# Recognition of NifW by a helical minibinder

The target is the nitrogenase-stabilizing/protective protein NifW from Anaeromyxobacter.

Target sequence: MGRALEAVRKLDLPRLFAYFGVEADLQRVEASRPAIAARFDAEVRELVRLCPALRERERFTLLREALRLAYEVGTRTVEGAGAAR

Starting binder sequence: MIKELVKEFKKDLNELEKLVEKLEKAVKEGEDPEEVLREFRKVLEKLERVEDAVVDAFSKAKDPDKREFIIEVLFEIRKAFRFAITDIENILR

In silico complex, binder last:
């Protein structure tokens, strides 16, 4: 859990996306790095609400979907702010 | 059961997309956005109830493949919610 956040902060993003099999435009990832990291952290923290008895495969799926969501929301946030000005 | 929730989600998502256009127009025309924002709040409340129902469906599902599909549906709903908030914030900036 903390390992994914550390990877984002340490420029391991391509490996993180590859590990979970999440397609991402790496140029957009770099442009939106802080927003993606913050959203991913927020989504992972909420997994506790869903997860009292997850199987290992289900935990992997949750983390994969959290990363995908963080990418999509983070890039939308940054690119939308740029479009405003 | 999950199929009905997906249908309701798609309807709510379509409503959100229309409201984004409406909000953009109101701001561009210098109109007060309050009525549109009130409509947004109502649709987001519907989406929260759909999300809660999806979480409940996950807790009751036993089949591993169904459980994984429900996780994917859940994150589509979460994405729609966060996109709407992001769009509102960007438009009102």
């Amino acid at each position: 859990m903390g390992r994914a956040l550390e990877a984002v902060r340490k420029l391991d993003l391509p490996r993180l996306f590859a590990y979970f099999g999440v397609e991402a435009d790496l140029q957009r990832v770099e442009a939106s790095r802080p927003a993606i990291a913050a959203r991913f952290d927020a989504e992972v923290r909420e997994l506790v609400r869903l997860c009292p008895a997850l199987r290992e495969r289900e935990r992997f799926t949750l983390l994969r979907e959290a990363l995908r969501l963080a990418y999509e929301v983070g890039t939308r946030t940054v690119e939308g702010a740029g479009a405003a000005r | 059961m999950i199929k009905e929730l997906v249908k309701e989600f798609k309807k709510d998502l379509n409503e959100l997309e229309k409201l984004v256009e409406k909000l953009e127009k109101a701001v561009k025309e210098g109109e007060d956005p309050e009525e549109v924002l009130r409509e947004f709040r109502k649709v987001l409340e519907k989406l929260e109830r759909v999300e809660d129902a999806v979480v409940d469906a996950f807790s009751k599902a036993k089949d591993p493949d169904k459980r994984e599909f429900i996780i994917e549906v859940l994150f589509e709903i979460r994405k729609a919610f966060r996109f709407a908030i992001t769009d509102i914030e960007n438009i009102l900036r």

All structures and effects on binding are computed rather than measured, reflecting how a predictive model judges the interface.

## The face of helix 3

Trial 1 makes F75->E in the binder's third helix, where the phenylalanine rests against target L62, E65, A66 and L69. Computed binding goes down sharply, and no reliable complex is predicted. A carboxylate probably fares badly among nonpolar side chains and beside another glutamate.

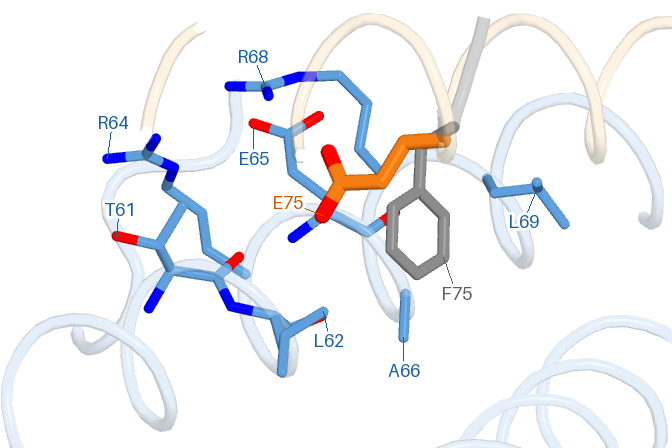
F75->E overlaid on the earlier pose, with the old side chain gray, the new one orange, and target residues, including L62, E65 and L69, blue. Only one of the repeated predictions is pictured each time, with dashes for its possible hydrogen bonds; only those that persist from model to model count as bonds in the text.

Trial 2, R78->Y, replaces an arginine that forms salt bridges with target E43 and E46 while lying near target R49. The variant is expected to be a much weaker binder. Its placement is uncertain, plausibly because a neutral ring cannot balance the acidic pair.

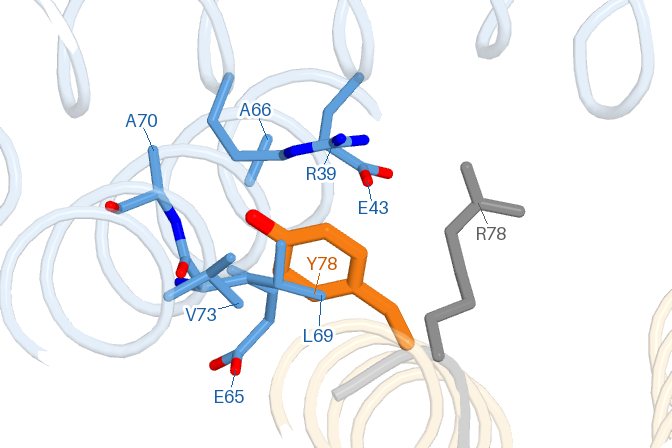
R78->Y overlaid on the earlier pose, near target R39, E43 and L69.

In trial 3, T86->P alters a residue lying against target R76 and T77. Computed binding holds about level, and the starting sequence remains the working design. Proline makes no lasting contact, but new ones elsewhere, including a salt bridge from binder D65 to target R57, may compensate.

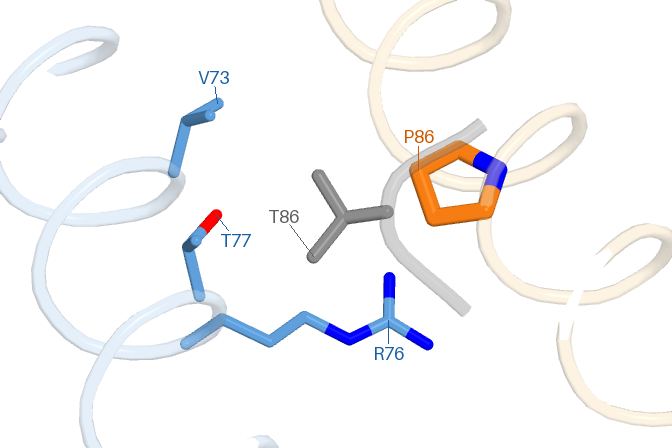
T86->P beside target V73, R76 and T77.

## Helix 2 and the charged flanks

Trial 4 combines V55->D/D87->Y/R93->L. Binder V55, on helix 2, touches target L50, D87 pairs with target R76, and the terminal R93 grazes target A81. The modelled interaction gets far weaker, leaving no dependable pose. A charge beside leucine or the loss of a salt bridge could each be responsible.

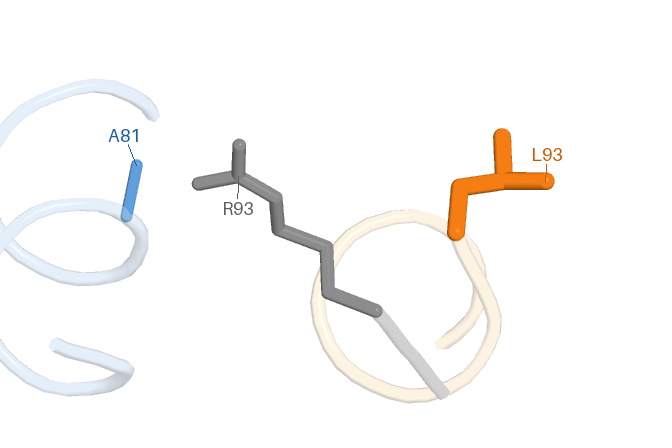
R93->L overlaid on the earlier pose, beside target A81.

Trial 5 tests E72->I/K79->E/D87->E. Binder E72 has no steady partner, K79 lies on target L69 and pairs with the target's own E72, and D87 pairs with target R76. The set is expected to reduce affinity greatly. No clear binding mode emerges, and the charge reversal at position 79 is a likely but unisolated cause.

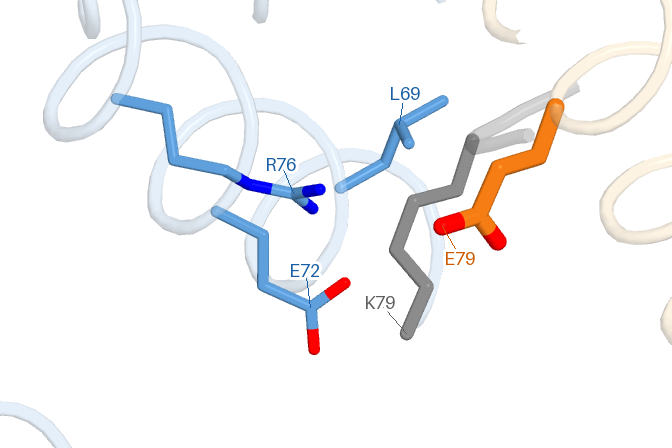
K79->E with target L69, E72 and R76.

Trial 6 introduces V55->A/E68->R/I71->N. Binder V55 meets target L50, E68 brushes target R57 and T61, and I71 sits against target T61 and L62. Computed binding drops steeply, and the complex becomes uncertain. Reduced nonpolar packing and a positive charge near target R57 may both contribute.

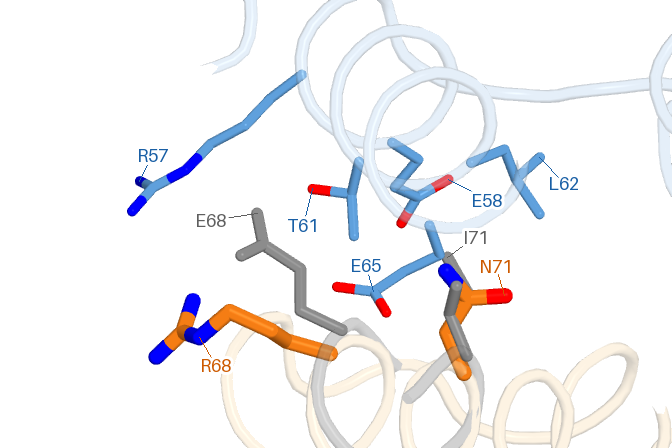
I71->N/E68->R overlaid on the earlier pose, near target R57, T61 and L62.

In trial 7, P64->W/E68->Q/R78->Q changes a proline that skims target R55, a glutamate loosely touching target R57 and T61, and the arginine paired with target E43 and E46. A much weaker binder is expected, with no trustworthy pose. Neutralizing position 78 could suffice, given trial 2, though the other substitutions may also matter.

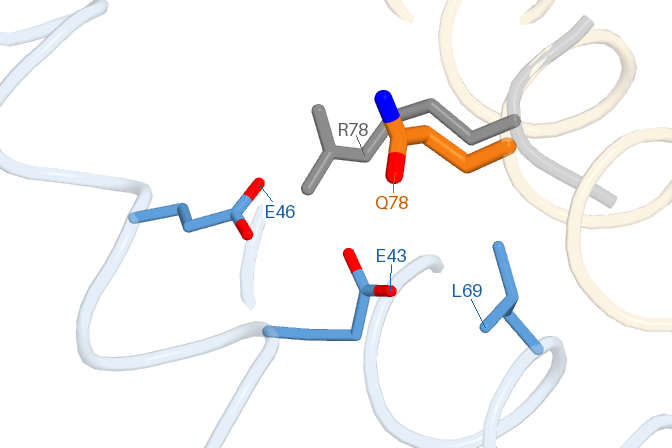
R78->Q overlaid on the earlier pose, near target E43, E46 and L69.

Trial 8 makes K79->R, at the lysine touching target L69 and paired with target E72. Computed binding goes up, and the substitution enters the working design. Arginine keeps the same partners, so the contacts do not explain the gain. Its broad guanidinium group may meet the carboxylate with better geometry.

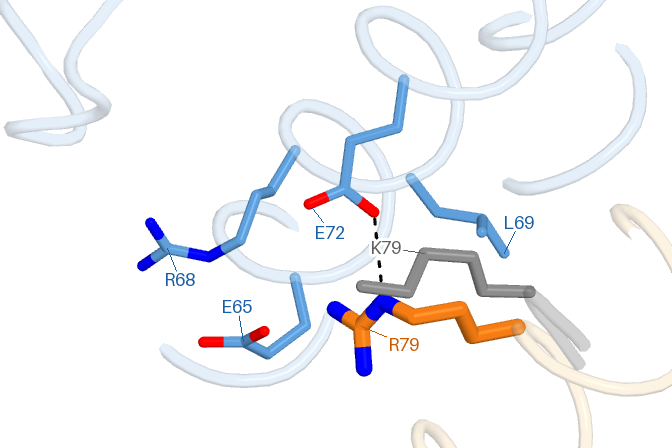
K79->R among target E65, R68, L69 and E72.

## Nonpolar contacts along the helices

Trial 9 applies P64->G/E72->L/A84->G. Binder P64 only skims target R55, while binder E72 and A84 lack steady contacts. The combination is expected to enhance affinity, and all three substitutions are carried forward.

The new leucine lies against target E65, and neither glycine gains a partner. Binder E68 now hydrogen-bonds to the backbone of target E58, and binder L74 reaches target L47. Meanwhile binder I71 leaves target L62, and binder R82 leaves target E46 and L69. Removing a negative charge near target E65 may help, but no substitution can be credited alone.

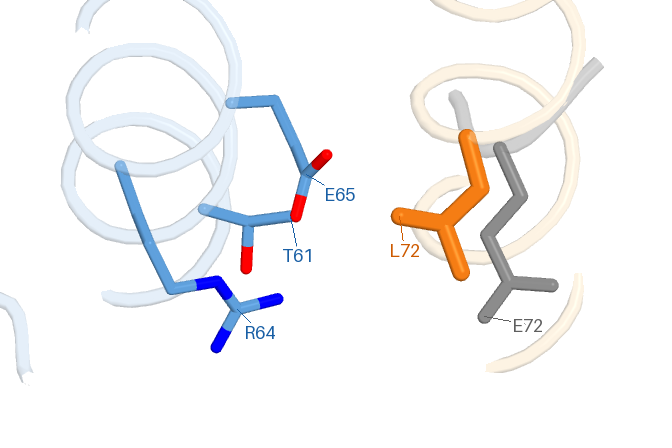
E72->L beside target T61, R64 and E65.

Trial 10, F83->L, replaces a ring spanning target E72, V73 and R76. The modelled interaction is essentially unchanged, and the working design stays as it is. Leucine retains target V73 and R76, while binder R79 gains a salt bridge to target E65. An aromatic ring appears dispensable here.

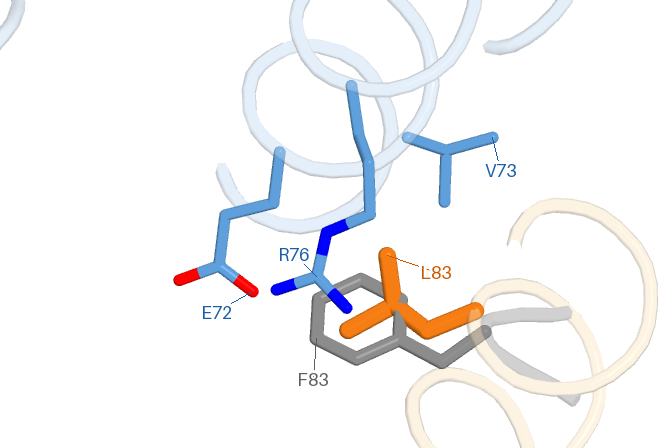
F83->L facing target E72, V73 and R76.

Trial 11 makes L74->Y/F75->Y/R79->Q. Binder L74 touches target L47, F75 nestles among target L47, L62, E65, A66 and L69, and R79 engages target L69 and E72. Computed binding goes down. Binder Y74 shifts to target L50, and Y75 hydrogen-bonds to the backbone of target L62 but loses L47 and L69. Binder Q79 keeps target L69 without the salt bridge. The lost packing and charge pairing may outweigh new salt bridges from helix 2 to target R49.

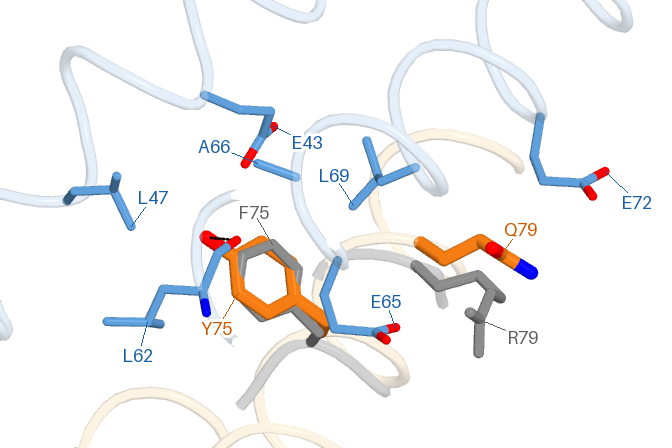
F75->Y/R79->Q with target L47, L62, L69 and E72.

Trial 12 joins A26->L/V55->I/F83->L. Binder A26, on helix 1, has no stable target contact, V55 touches target L50, and F83 covers target E72, V73 and R76. Expected affinity is about the same, and the set is not adopted. Binder L26 finds no partner, I55 keeps target L50, and L83 keeps target V73 and R76, suggesting that these sites tolerate similar nonpolar shapes.

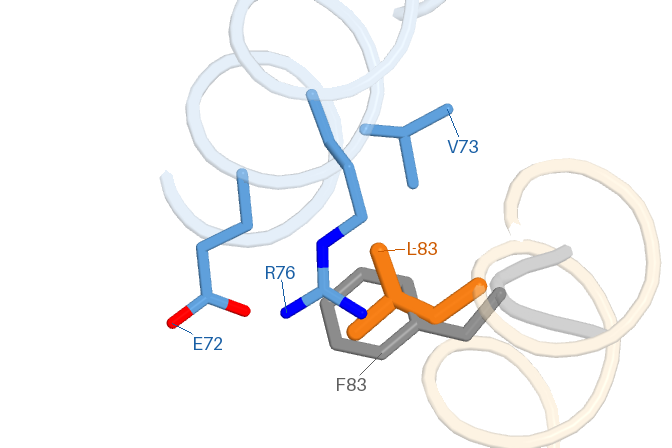
F83->L next to target E72, V73 and R76.

## The target loop and the central patch

Trial 13 tests F58->R/R67->E/D87->N. Binder F58 rests on target C51 and L54, R67 pairs with target E58 and hydrogen-bonds to the backbone of target A53, and D87 pairs with target R76. The modelled interaction becomes much weaker, with no convincing pose. Each substitution removes complementary chemistry, and a glutamate facing target E58 probably adds repulsion.

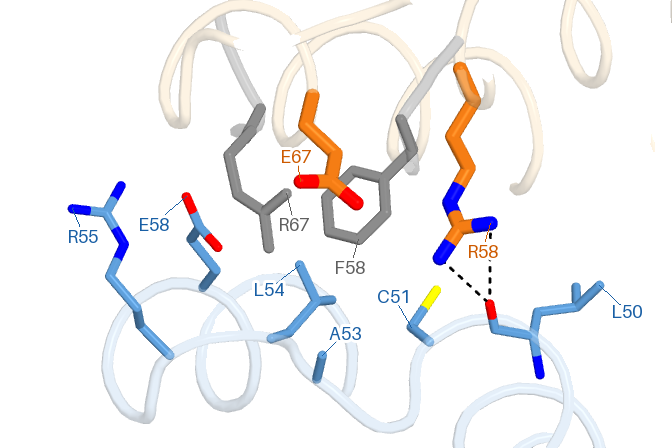
R67->E/F58->R near target C51, A53, L54, R55 and E58.

In trial 14, F75->W enlarges the ring seated among target L47, L62, E65, A66 and L69. This is expected to reduce affinity. Tryptophan keeps those neighbors and hydrogen-bonds to the backbone of target E65, but binder D65 and E68 lose their links to target R57 and E58, respectively. The extra bulk may shift the start of helix 3.

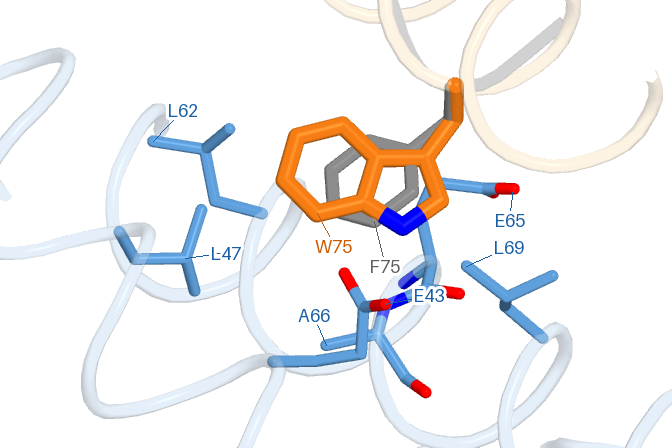
F75->W among target L47, L62, E65, A66 and L69.

Trial 15 makes L74->T, at the leucine touching target L47. Computed binding scarcely moves, and leucine is retained. Threonine only grazes target L50, while binder I71 regains target L62 and binder E68 loses target E58. These rearrangements may roughly cancel.

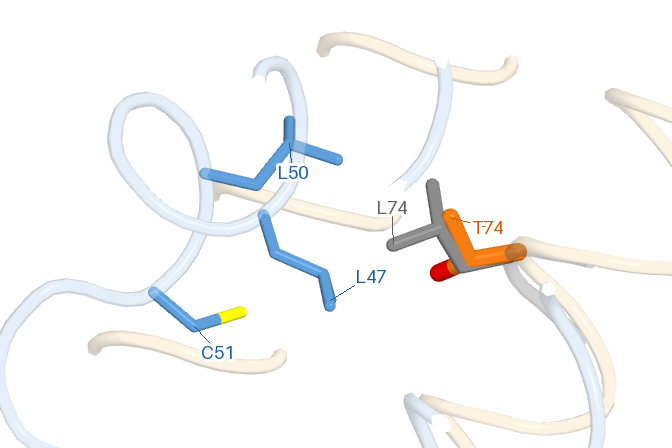
L74->T near target L47, L50 and C51.

## The arginines of helix 3

Trial 16, R82->Y, replaces an arginine lying against target V73 and the similarly charged target R39. The variant is expected to bind about as well and is not kept. Tyrosine preserves both contacts and hydrogen-bonds to target R39. Any relief from repulsion may be offset by packing lost at binder E68 and T86.

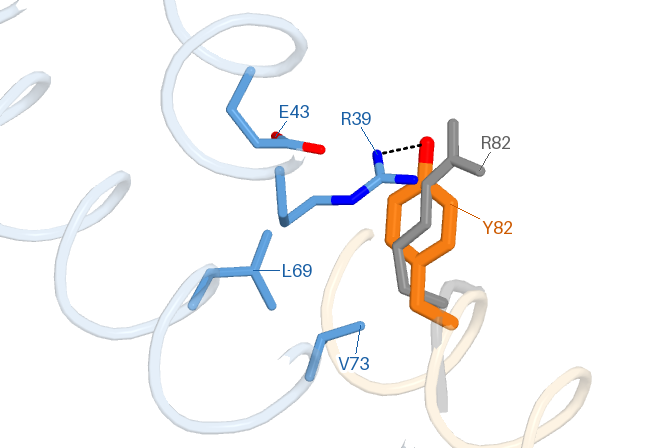
R82->Y with target R39, E43, L69 and V73.

Trial 17 introduces R79->H, where arginine lies along target L69 and forms a salt bridge with target E72. The modelled interaction gets weaker. Histidine touches and hydrogen-bonds to that glutamate but loses the salt bridge and the leucine contact. The site seems to favor both length and positive charge.

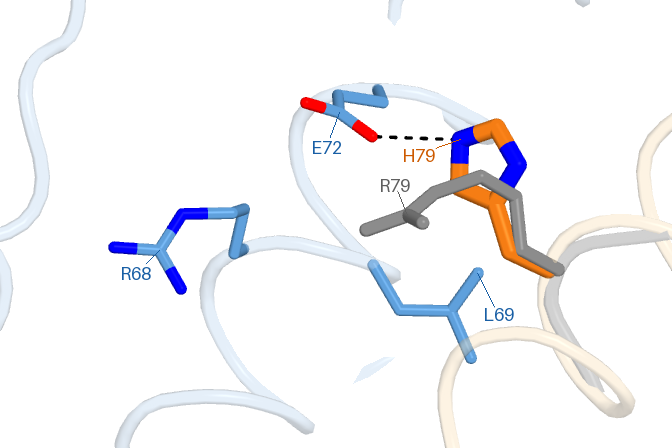
R79->H beside target R68, L69 and E72.

Trial 18 makes R78->L. In the working design, this arginine pairs with target E43, leans on target L47 and sits near target R39. Computed binding falls sharply, and the binder cannot be reliably placed. As with tyrosine, nonpolar surface apparently cannot stand in for the charge.

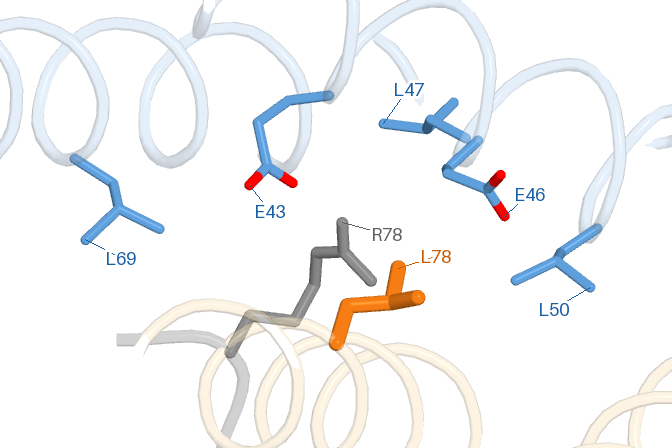
R78->L near target E43, E46 and L47.

Trial 19 combines R67->Y/E68->K/I71->M. Binder R67 engages target A53, R55 and E58, and I71 also touches target E58. Binder E68 pairs with target R57 and hydrogen-bonds to target T61 and the E58 backbone. The variant is expected to be a far weaker binder, and no settled pose emerges. Losing the salt bridges and putting lysine near target R57 are plausible causes, though their effects cannot be separated.

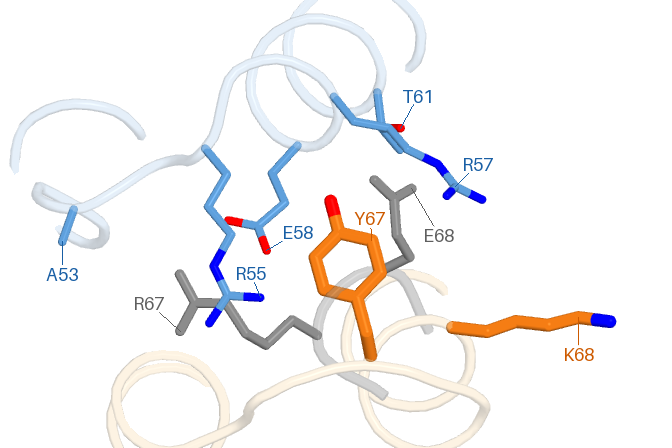
R67->Y/E68->K overlaid on the earlier pose, near target A53, R55, R57, E58 and T61.

## The whole interface

The best design comes from trial 9 and carries P64->G/E72->L/K79->R/A84->G. It has a confidently predicted interface and is expected to be a much stronger binder than the starting design.

Final binder sequence: MIKELVKEFKKDLNELEKLVEKLEKAVKEGEDPEEVLREFRKVLEKLERVEDAVVDAFSKAKDGDKREFIILVLFEIRRAFRFGITDIENILR

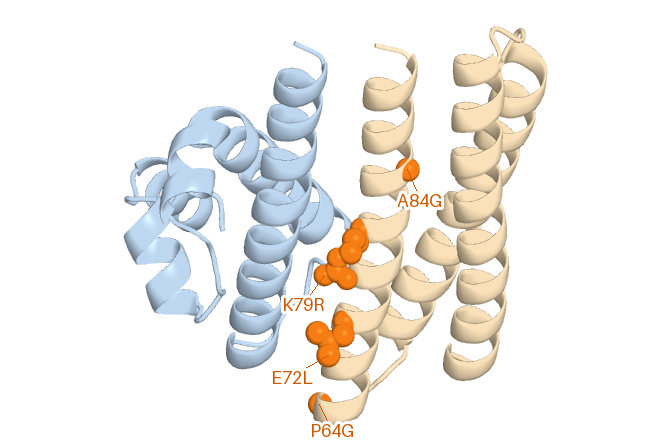
The final complex, with the target pale blue, the binder pale orange and side chains that differ from the start as orange spheres.

The predictions favor a helix with a nonpolar center flanked by matched charges. Binder position 75 does best with phenylalanine among the target's leucines, position 78 with arginine facing target E43, and position 79 with arginine reaching across target L69 to E72. Leucine at binder position 72 is favored together with glycines at 64 and 84.

On the less direct evidence of combined substitutions, the predictions also favor nonpolar residues at binder positions 55, 58 and 71, and keeping binder R67, E68 and D87 opposite target E58, R57 and R76, respectively. Binder positions 74, 82, 83 and 86 tolerate the single replacements tried. The changes to avoid are a negative charge or extra bulk at 75, loss of the positive charge at 78 or 79, and charge reversals along the flanks.